# Antibody Fv variants against a fructose PTS transporter subunit IIA

The target was fructose PTS transporter subunit IIA from Bacilli: MEARDAIKRKLIKTNMNVTTKDEAFSELVSLLKNEGFVSDEGGFIKDIYLRESEGQTGIGNYIAIPHGKSSHVTEPAVVIGINSSEIPWETLDDNGVKVIVLFAVENDSIAAQEHL

The starting Fv, numbered sequentially along each chain, was: VH: EVQLQESGPSLVKPSQTLSLTCSVTGDSITSGYWSWIRKFPGNKLEYMGYISRRGKTYYHPSLKSRISITRDTSKNQHYLQLSSVTTEDTATYYCANLKMDYWGEGTLVTVSA VL: DIVLTQSPATLSVTPGDSVSLSCRASQSIFFKLHWYQQKSHESPRLLIKYADVLESGIPSRFSGSGSGTDFTLSINSVETEDFGMYFCQQSKEPPYTFGGGTKLEIK

Folding the sequences together gives this model.
């Protein structure tokens, strides 16, 4: 599956109004769970943080690209969140994040590699 | 592999400023966030603060009036300054990365008249 | 500040024993708890991250469990090099905080 095939309109949340990274992941991962792409919210969120520990995902210009490579992904997907204010995040330019592009990928996904 | 090493005076008099250096090898200090932690007698650890990729700082609220974390990117070093020290600031001081999976060897600083 | 309470303060064991060390948080920290070992005259060493993920290079006799407020570090068949201090640490929110430690000592 190519990355653009993983992007669906129902996986875009333009009205987020959270203040922390935890809250942002909770909202985006809940959407993935409700749409059937993720089987366990807590487990998937932990896998996102494990990937965060391997390298930062804040690429600057208020954008983050977190990844969850996880056994909790039942179907690969991309969820996009747009937040009203900056969320504190480790970024290349020390700004916060307003746009989150979260990749949900299976443990051995070629599609995530091609996107990046 | 990233390596960190603290250096500075081992004895500081009360009311003076404690100044320590963290020398980083194996990576550029502009590629990450860098922390200072101290360990008091009695094995109590305290996270003191960090400096970000572009030099923004976070300080523990109890230290905010006395602490300064700075850096010199040309020397690949970070610095800790703690002003107006008392004997209660006697501790082993460590530098580490933000995630605290790489630590320096630590340096004991004694505050004594 | 989030307070981490470790118990017991001291645990005396013989090599080969299996042990469990407790860390309790004053409020939920989800899975954002990490375990460190500090031997005499050494710096802290990360053992377990995010409650139950073993750090690379750490022996498999170490394991972690728990979520929310109650966390456990387990050592299956303690070896002589395991004696020292063990600290838990939370990364849920600043200021990041450490537990008071558990001393694992030979009996």
């Amino acid at each position: 599956m190519e990355a653009r095939d993983a992007i669906k309109r129902k996986l875009i949340k333009t009205n987020m109004n959270v203040t922390t990274k935890d809250e942002a992941f909770s909202e985006l991962v809940s959407l993935l769970k409700n749409e059937g792409f993720v089987s366990d919210e807590g487990g998937f969120i932990k896998d996102i943080y494990l990937r965060e520990s391997e390298g930062q995902t804040g690429i600057g210009n208020y954008i983050a690209i977190p990844h969850g490579k996880s056994s909790h992904v039942t179907e690969p997907a991309v969820v996009i969140g747009i937040n009203s204010s900056e969320i504190p995040w480790e970024t290349l330019d020390d700004n916060g994040v307003k746009v989150i592009v979260l990749f949900a990928v299976e443990n051995d996904s070629i599609a995530a590699q091609e996107h990046l | 592999e990233v390596q960190l090493q603290e250096s500075g005076p081992s004895l500081v008099k009360p009311s003076q400023t404690l100044s320590l250096t963290c020398s980083v090898t194996g990576d550029s200090i502009t590629s990450g966030y860098w922390s200072w932690i101290r360990k008091f007698p009695g094995n109590k650890l305290e996270y003191m603060g960090y400096i970000s990729r572009r030099g923004k700082t976070y300080y523990h609220p109890s230290l905010k009036s006395r602490i300064s974390i700075t850096r010199d990117t040309s020397k690949n070093q970070h610095y800790l300054q703690l002003s107006s020290v008392t004997t209660e600031d006697t501790a082993t001081y460590y530098c580490a990365n933000l995630k605290m999976d790489y630590w320096g060897e630590g340096t004991l600083v004694t505050v004594s008249a | 500040d989030i307070v981490l309470t470790q118990s017991p303060a001291t645990l005396s064991v013989t090599p080969g024993d299996s042990v469990s060390l407790s860390c309790r948080a004053s409020q939920s920290i989800f899975f954002k708890l990490h375990w460190y070992q500090q031997k005499s005259h050494e710096s802290p060493r990360l053992l377990i991250k995010y409650a139950d993920v073993l750090e690379s290079g750490i022996p498999s006799r170490f394991s972690g469990s728990g979520s929310g407020t109650d966390f456990t570090l387990s050592i299956n068949s303690v070896e002589t090099e395991d004696f020292g201090m063990y600290f838990c640490q939370q990364s849920k929110e600043p200021p990041y905080t450490f537990g008071g430690g558990t001393k694992l000592e030979i009996k």

All structures and binding effects here were computed rather than measured, and they may be mistaken.

## VL K32H

The predicted grip on the target tightened with VL K32H, and this mutant replaced the starting Fv as the reference. In CDR-L1, the lysine had formed a salt bridge with target D22 and a hydrogen bond with target Y49. Histidine hydrogen-bonded to D22 and rested against both residues, so a compact polar ring may fit here better than a flexible charge. Elsewhere, VH Y33 gained a hydrogen bond to the backbone of target T91.

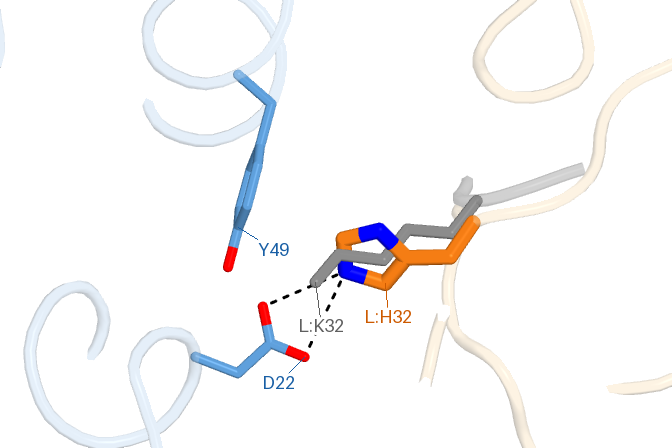
VL K32H beside target D22 and Y49, with the old side chain gray, the new one orange and target residues blue. The close-ups each come from a single predicted structure, whose polar contacts are dashed; the description keeps to bonds found in a majority of the models.

## VL Y50V

Against the reference, VL Y50V ranked lower for predicted binding. This CDR-L2 tyrosine had covered K46, Y49 and L50 on a target helix. Valine no longer reached Y49, and a new hydrogen bond from VH R53 to the target T91 backbone apparently did not compensate.

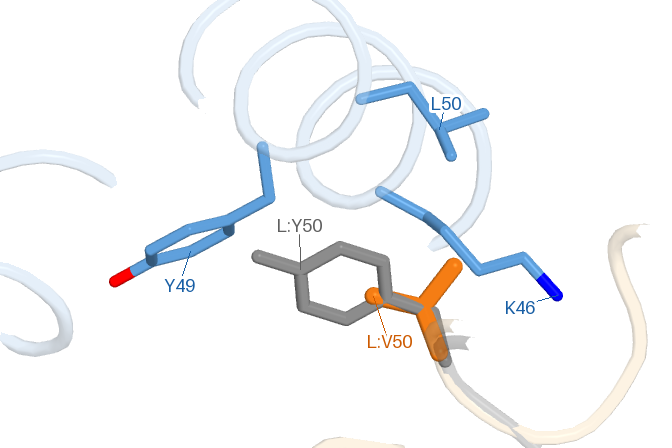
VL Y50V with target K46, Y49 and L50.

## VL K92N

In this binder, VL K92N reduced modelled binding. The CDR-L3 lysine had paired with target D22, which the shorter, neutral asparagine only grazed. Losing that salt bridge was the likely cost.

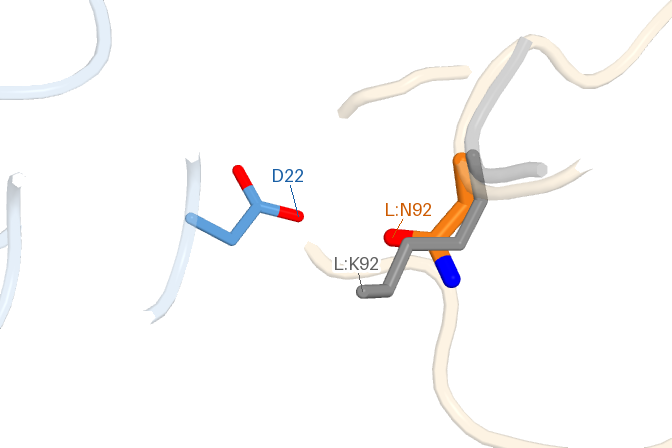
VL K92N with target D22.

## VH R53F

The computed hold on the target loosened with VH R53F. In CDR-H2, arginine had lain against target Q56 and L92 and hydrogen-bonded to Q56. Phenylalanine touched both and added target T91, but could not make the hydrogen bond, while VH L98 lost contact with target E90. A polar tip seemed more useful here than a nonpolar ring.

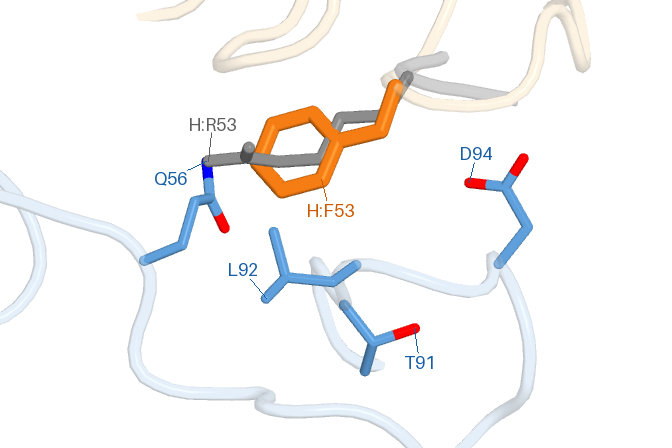
VH R53F with target Q56, T91, L92 and D94.

## VL F31W

VL F31W fell below the reference in predicted binding. Both rings sat against target I45, K46 and Y49 from CDR-L1, so the contacts did not explain the drop. The larger indole may simply have fitted less comfortably.

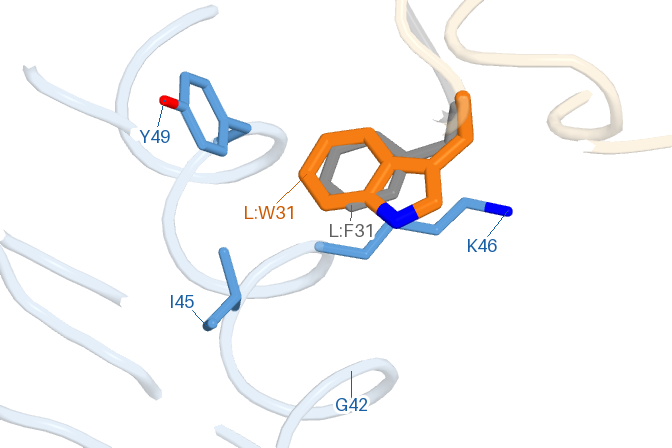
VL F31W with target G42, I45, K46 and Y49.

## VH S52H

Modelled binding weakened with VH S52H. The CDR-H2 serine had hydrogen-bonded to target D94, which histidine scarcely met. VH R54 gained contact with target L92 but left D93, VH R53 left L92, and VH Y33 lost its bond to target T91. This reshuffling suggested that the ring crowded the loop.

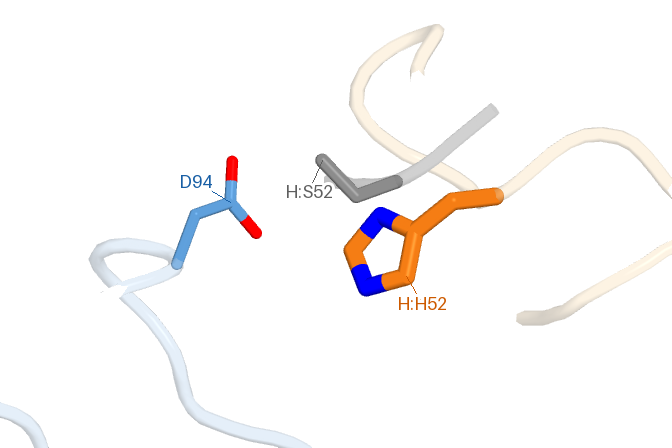
VH S52H with target D94.

## VL Y50R

With VL Y50R, the predicted grip loosened sharply. The mutant could not be placed reliably on the target, so its contacts were unknown. Plausibly, arginine was a poor substitute for a ring lying over target Y49 and L50, and its charge was unwelcome near target K46.

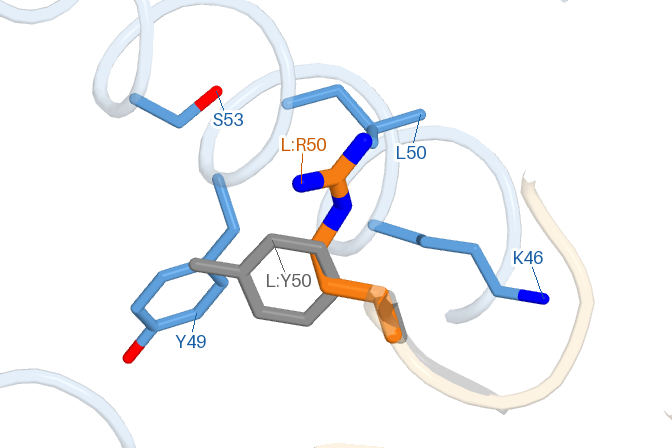
VL Y50R, laid onto the earlier design's pose, with target K46, Y49, L50 and S53.

## VH S52N, VL F30Y and VL Y50L

The mutant combining VH S52N, VL F30Y and VL Y50L ranked far below the reference for predicted binding. VH N52 kept the hydrogen bond to target D94, and VL Y30 touched target D22 as phenylalanine had, but VL L50 missed target K46. VH R53 gained a bond to the target T91 backbone while VH Y33 lost one, and R53 no longer lay against target Q56 or L92. Losing the VL Y50 ring again was a reasonable suspect, though no change was isolated.

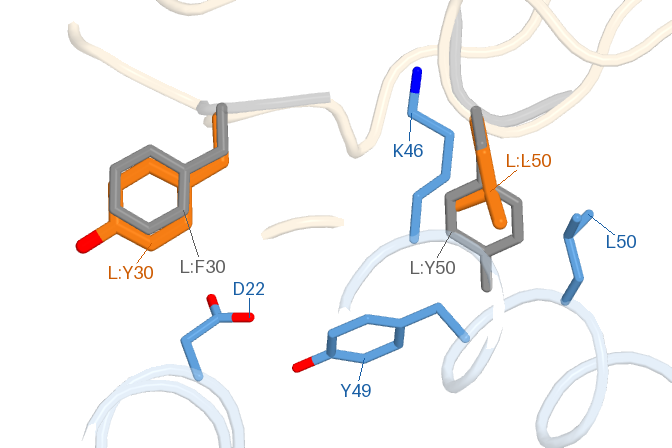
VL Y50L and F30Y with target D22, K46, Y49 and L50.

## VL F30W

VL F30W boosted predicted binding and became the new reference. At this CDR-L1 position, phenylalanine had leaned on target D22, whereas tryptophan extended to target I45 as well. That added hydrophobic contact probably accounted for the gain, which came although VH Y33 lost its bond to target T91.

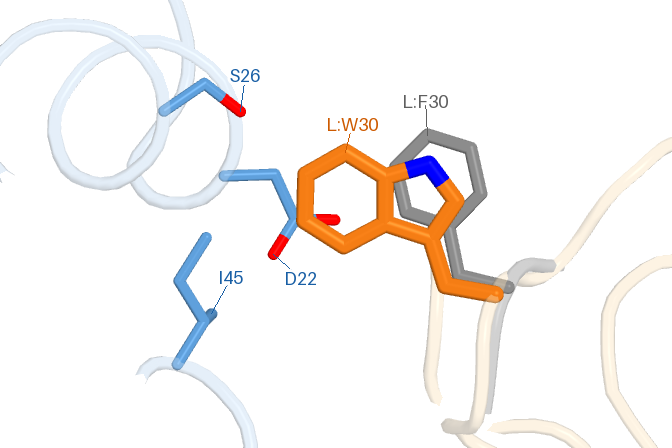
VL F30W with target D22, S26 and I45.

## VH R54M

The modelled grip neither tightened nor loosened appreciably with VH R54M. Like arginine, methionine lay along target D93 and D94 and bonded to D94 through its backbone, so this CDR-H2 charge seemed dispensable. VH R53 lost its packing against target Q56, and VH K56 its bond to the D94 backbone, without evident cost. The reference stayed unchanged.

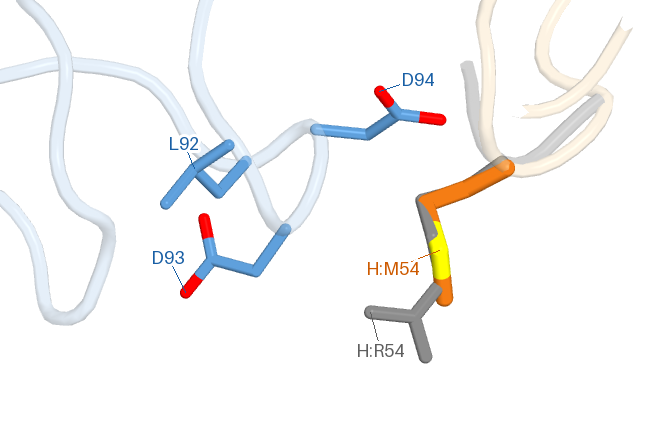
VH R54M with target L92, D93 and D94.

## VL W30Y

Compared with the reference, VL W30Y ranked lower for computed binding. Tyrosine retained target D22 but fell short of target I45, supporting the idea that tryptophan's reach was what mattered.

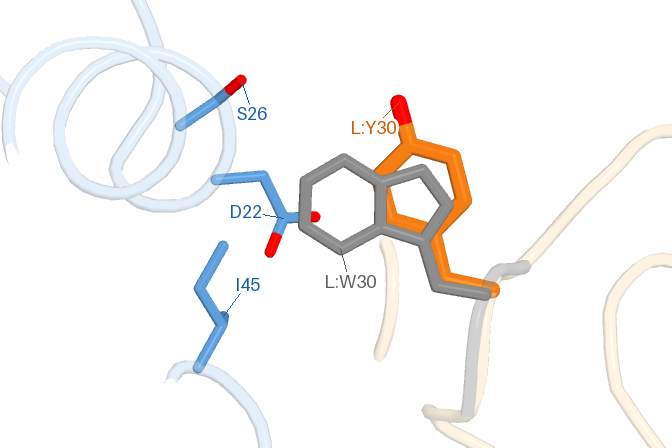
VL W30Y with target D22, S26 and I45.

## VH Y33H, VH G55Y and VL K92Y

Together, VH Y33H, VH G55Y and VL K92Y greatly reduced predicted binding. In CDR-H1, histidine kept tyrosine's contact with target E90 and added a hydrogen bond, while VH Y55 skimmed target D94 much as glycine had. VL Y92 gave up the salt bridge to target D22, and VH R53 and L98 stopped resting against target Q56 and E90, respectively. The lost bridge echoed VL K92N, but the blame could not be apportioned.

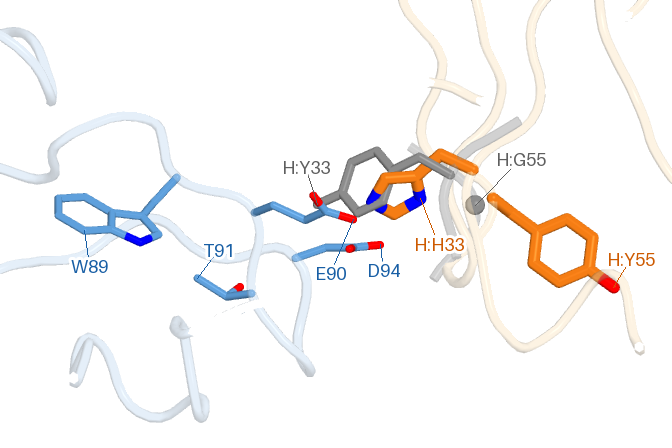
VH Y33H and G55Y with target W89, E90, T91 and D94.

## VH M100L

VH M100L left the predicted grip about the same and was not kept. Neither side chain at this CDR-H3 position touched the target consistently, although VH K56 lost its bond to the target D94 backbone.

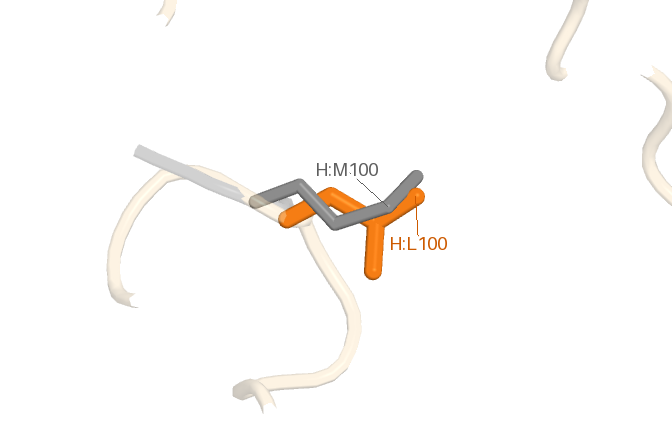
VH M100L, with no target residue close enough to draw.

## VH R54N, VH G55L and VL F31L

Combining VH R54N, VH G55L and VL F31L put predicted binding far below the reference. VH N54 added a hydrogen bond to target D94 but left D93, and VH L55 lost glycine's faint touch on D94. VL L31 no longer reached target I45, and VL Y50 slipped off target K46. Thinner coverage of the helix or a strained CDR-H2 turn without its glycine could each have contributed.

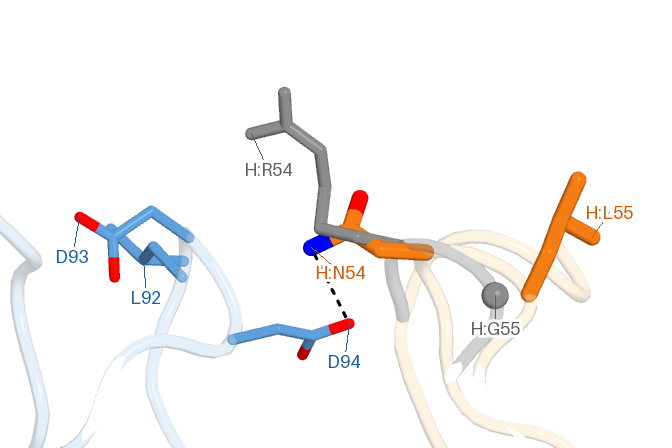
VH R54N and G55L with target L92, D93 and D94.

## VH S52G, VH R54M and VH L98K

In combination, VH S52G, R54M and L98K strengthened modelled binding, and all three entered the reference. In CDR-H3, lysine kept leucine's contact with target E90 and added a salt bridge. VH M54 preserved arginine's contacts. VH G52 surrendered serine's hydrogen bond to target D94, but VH Y33 and the VH R53 backbone now bonded to that aspartate, perhaps using the space freed. Y33 also regained its bond to target T91, while VH K56 lost its bond to the D94 backbone.

Since R54M alone had made little difference, the gain probably involved the new charge pair, the smaller residue at VH 52, or both.

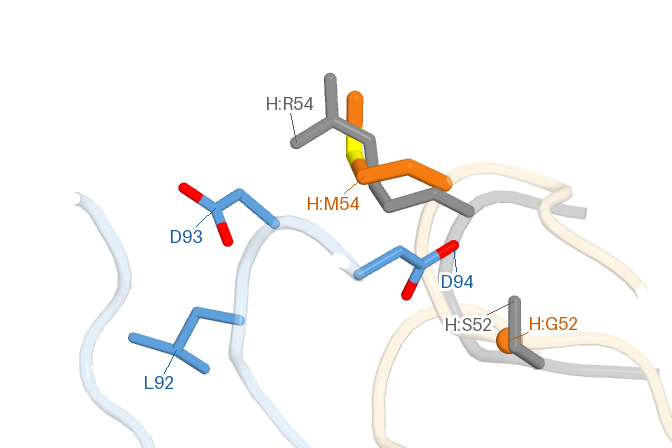
VH R54M and S52G with target L92, D93 and D94.

## VH S31N

The computed grip was essentially unaltered by VH S31N, which was not carried forward. The CDR-H1 serine had only brushed target Q56, and asparagine made no lasting contact, so little seemed to be at stake.

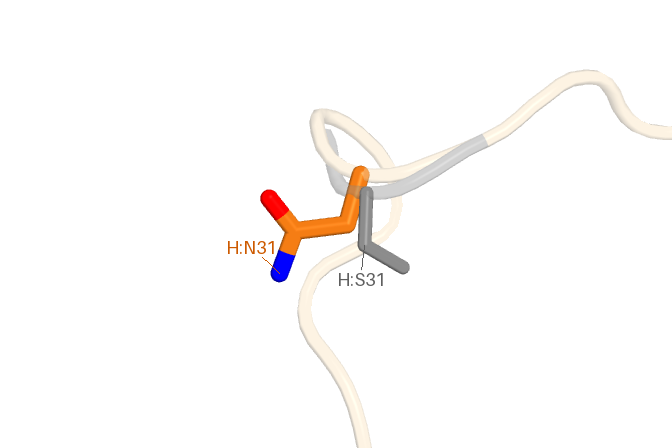
VH S31N, with no target residue near enough to show.

## The final design

The best design carried VL F30W and K32H with VH S52G, R54M and L98K. Its predicted binding was far better than the starting Fv's, and its interface was modelled with confidence.

Its sequence was: VH: EVQLQESGPSLVKPSQTLSLTCSVTGDSITSGYWSWIRKFPGNKLEYMGYIGRMGKTYYHPSLKSRISITRDTSKNQHYLQLSSVTTEDTATYYCANKKMDYWGEGTLVTVSA VL: DIVLTQSPATLSVTPGDSVSLSCRASQSIWFHLHWYQQKSHESPRLLIKYADVLESGIPSRFSGSGSGTDFTLSINSVETEDFGMYFCQQSKEPPYTFGGGTKLEIK

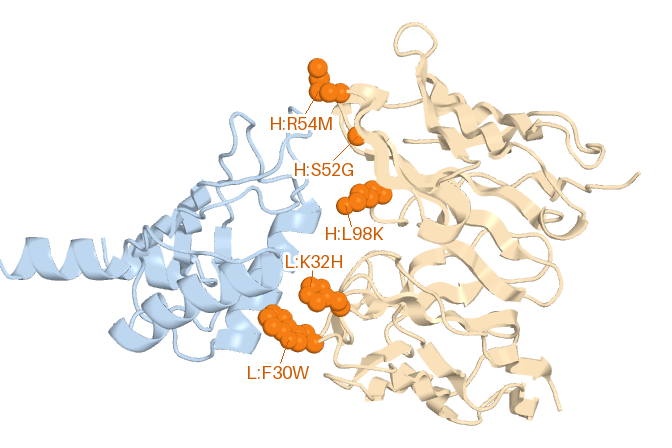
The final complex, with the target pale blue, the binder pale orange and side chains that differ from the start as orange spheres.

## What this target wants from a binder

On the target's helices, the predictions favored rings of particular sizes: tryptophan at VL 30 to reach target I45, phenylalanine at VL 31 against target I45, K46 and Y49, and tyrosine at VL 50 over target Y49 and L50. Target D22 was best served by histidine at VL 32 and lysine at VL 92. The salt bridge from VL D52 to target K46 persisted but was never tested.

On the target's loops, they favored arginine at VH 53 for target Q56 and, as a jointly tested set, glycine at VH 52, methionine at VH 54 and lysine at VH 98 opposite target E90. Target D94 was held largely by the CDR-H2 backbone and VH Y33, and needed no positive charge at VH 54.

The predictions argued against replacing VL Y50 with valine or arginine, enlarging VL F31, shrinking VL W30, removing the VL K92 charge, or putting the rings tried at VH 52 and 53. Replacing VH G55 also looked risky, though it was only tried alongside other changes.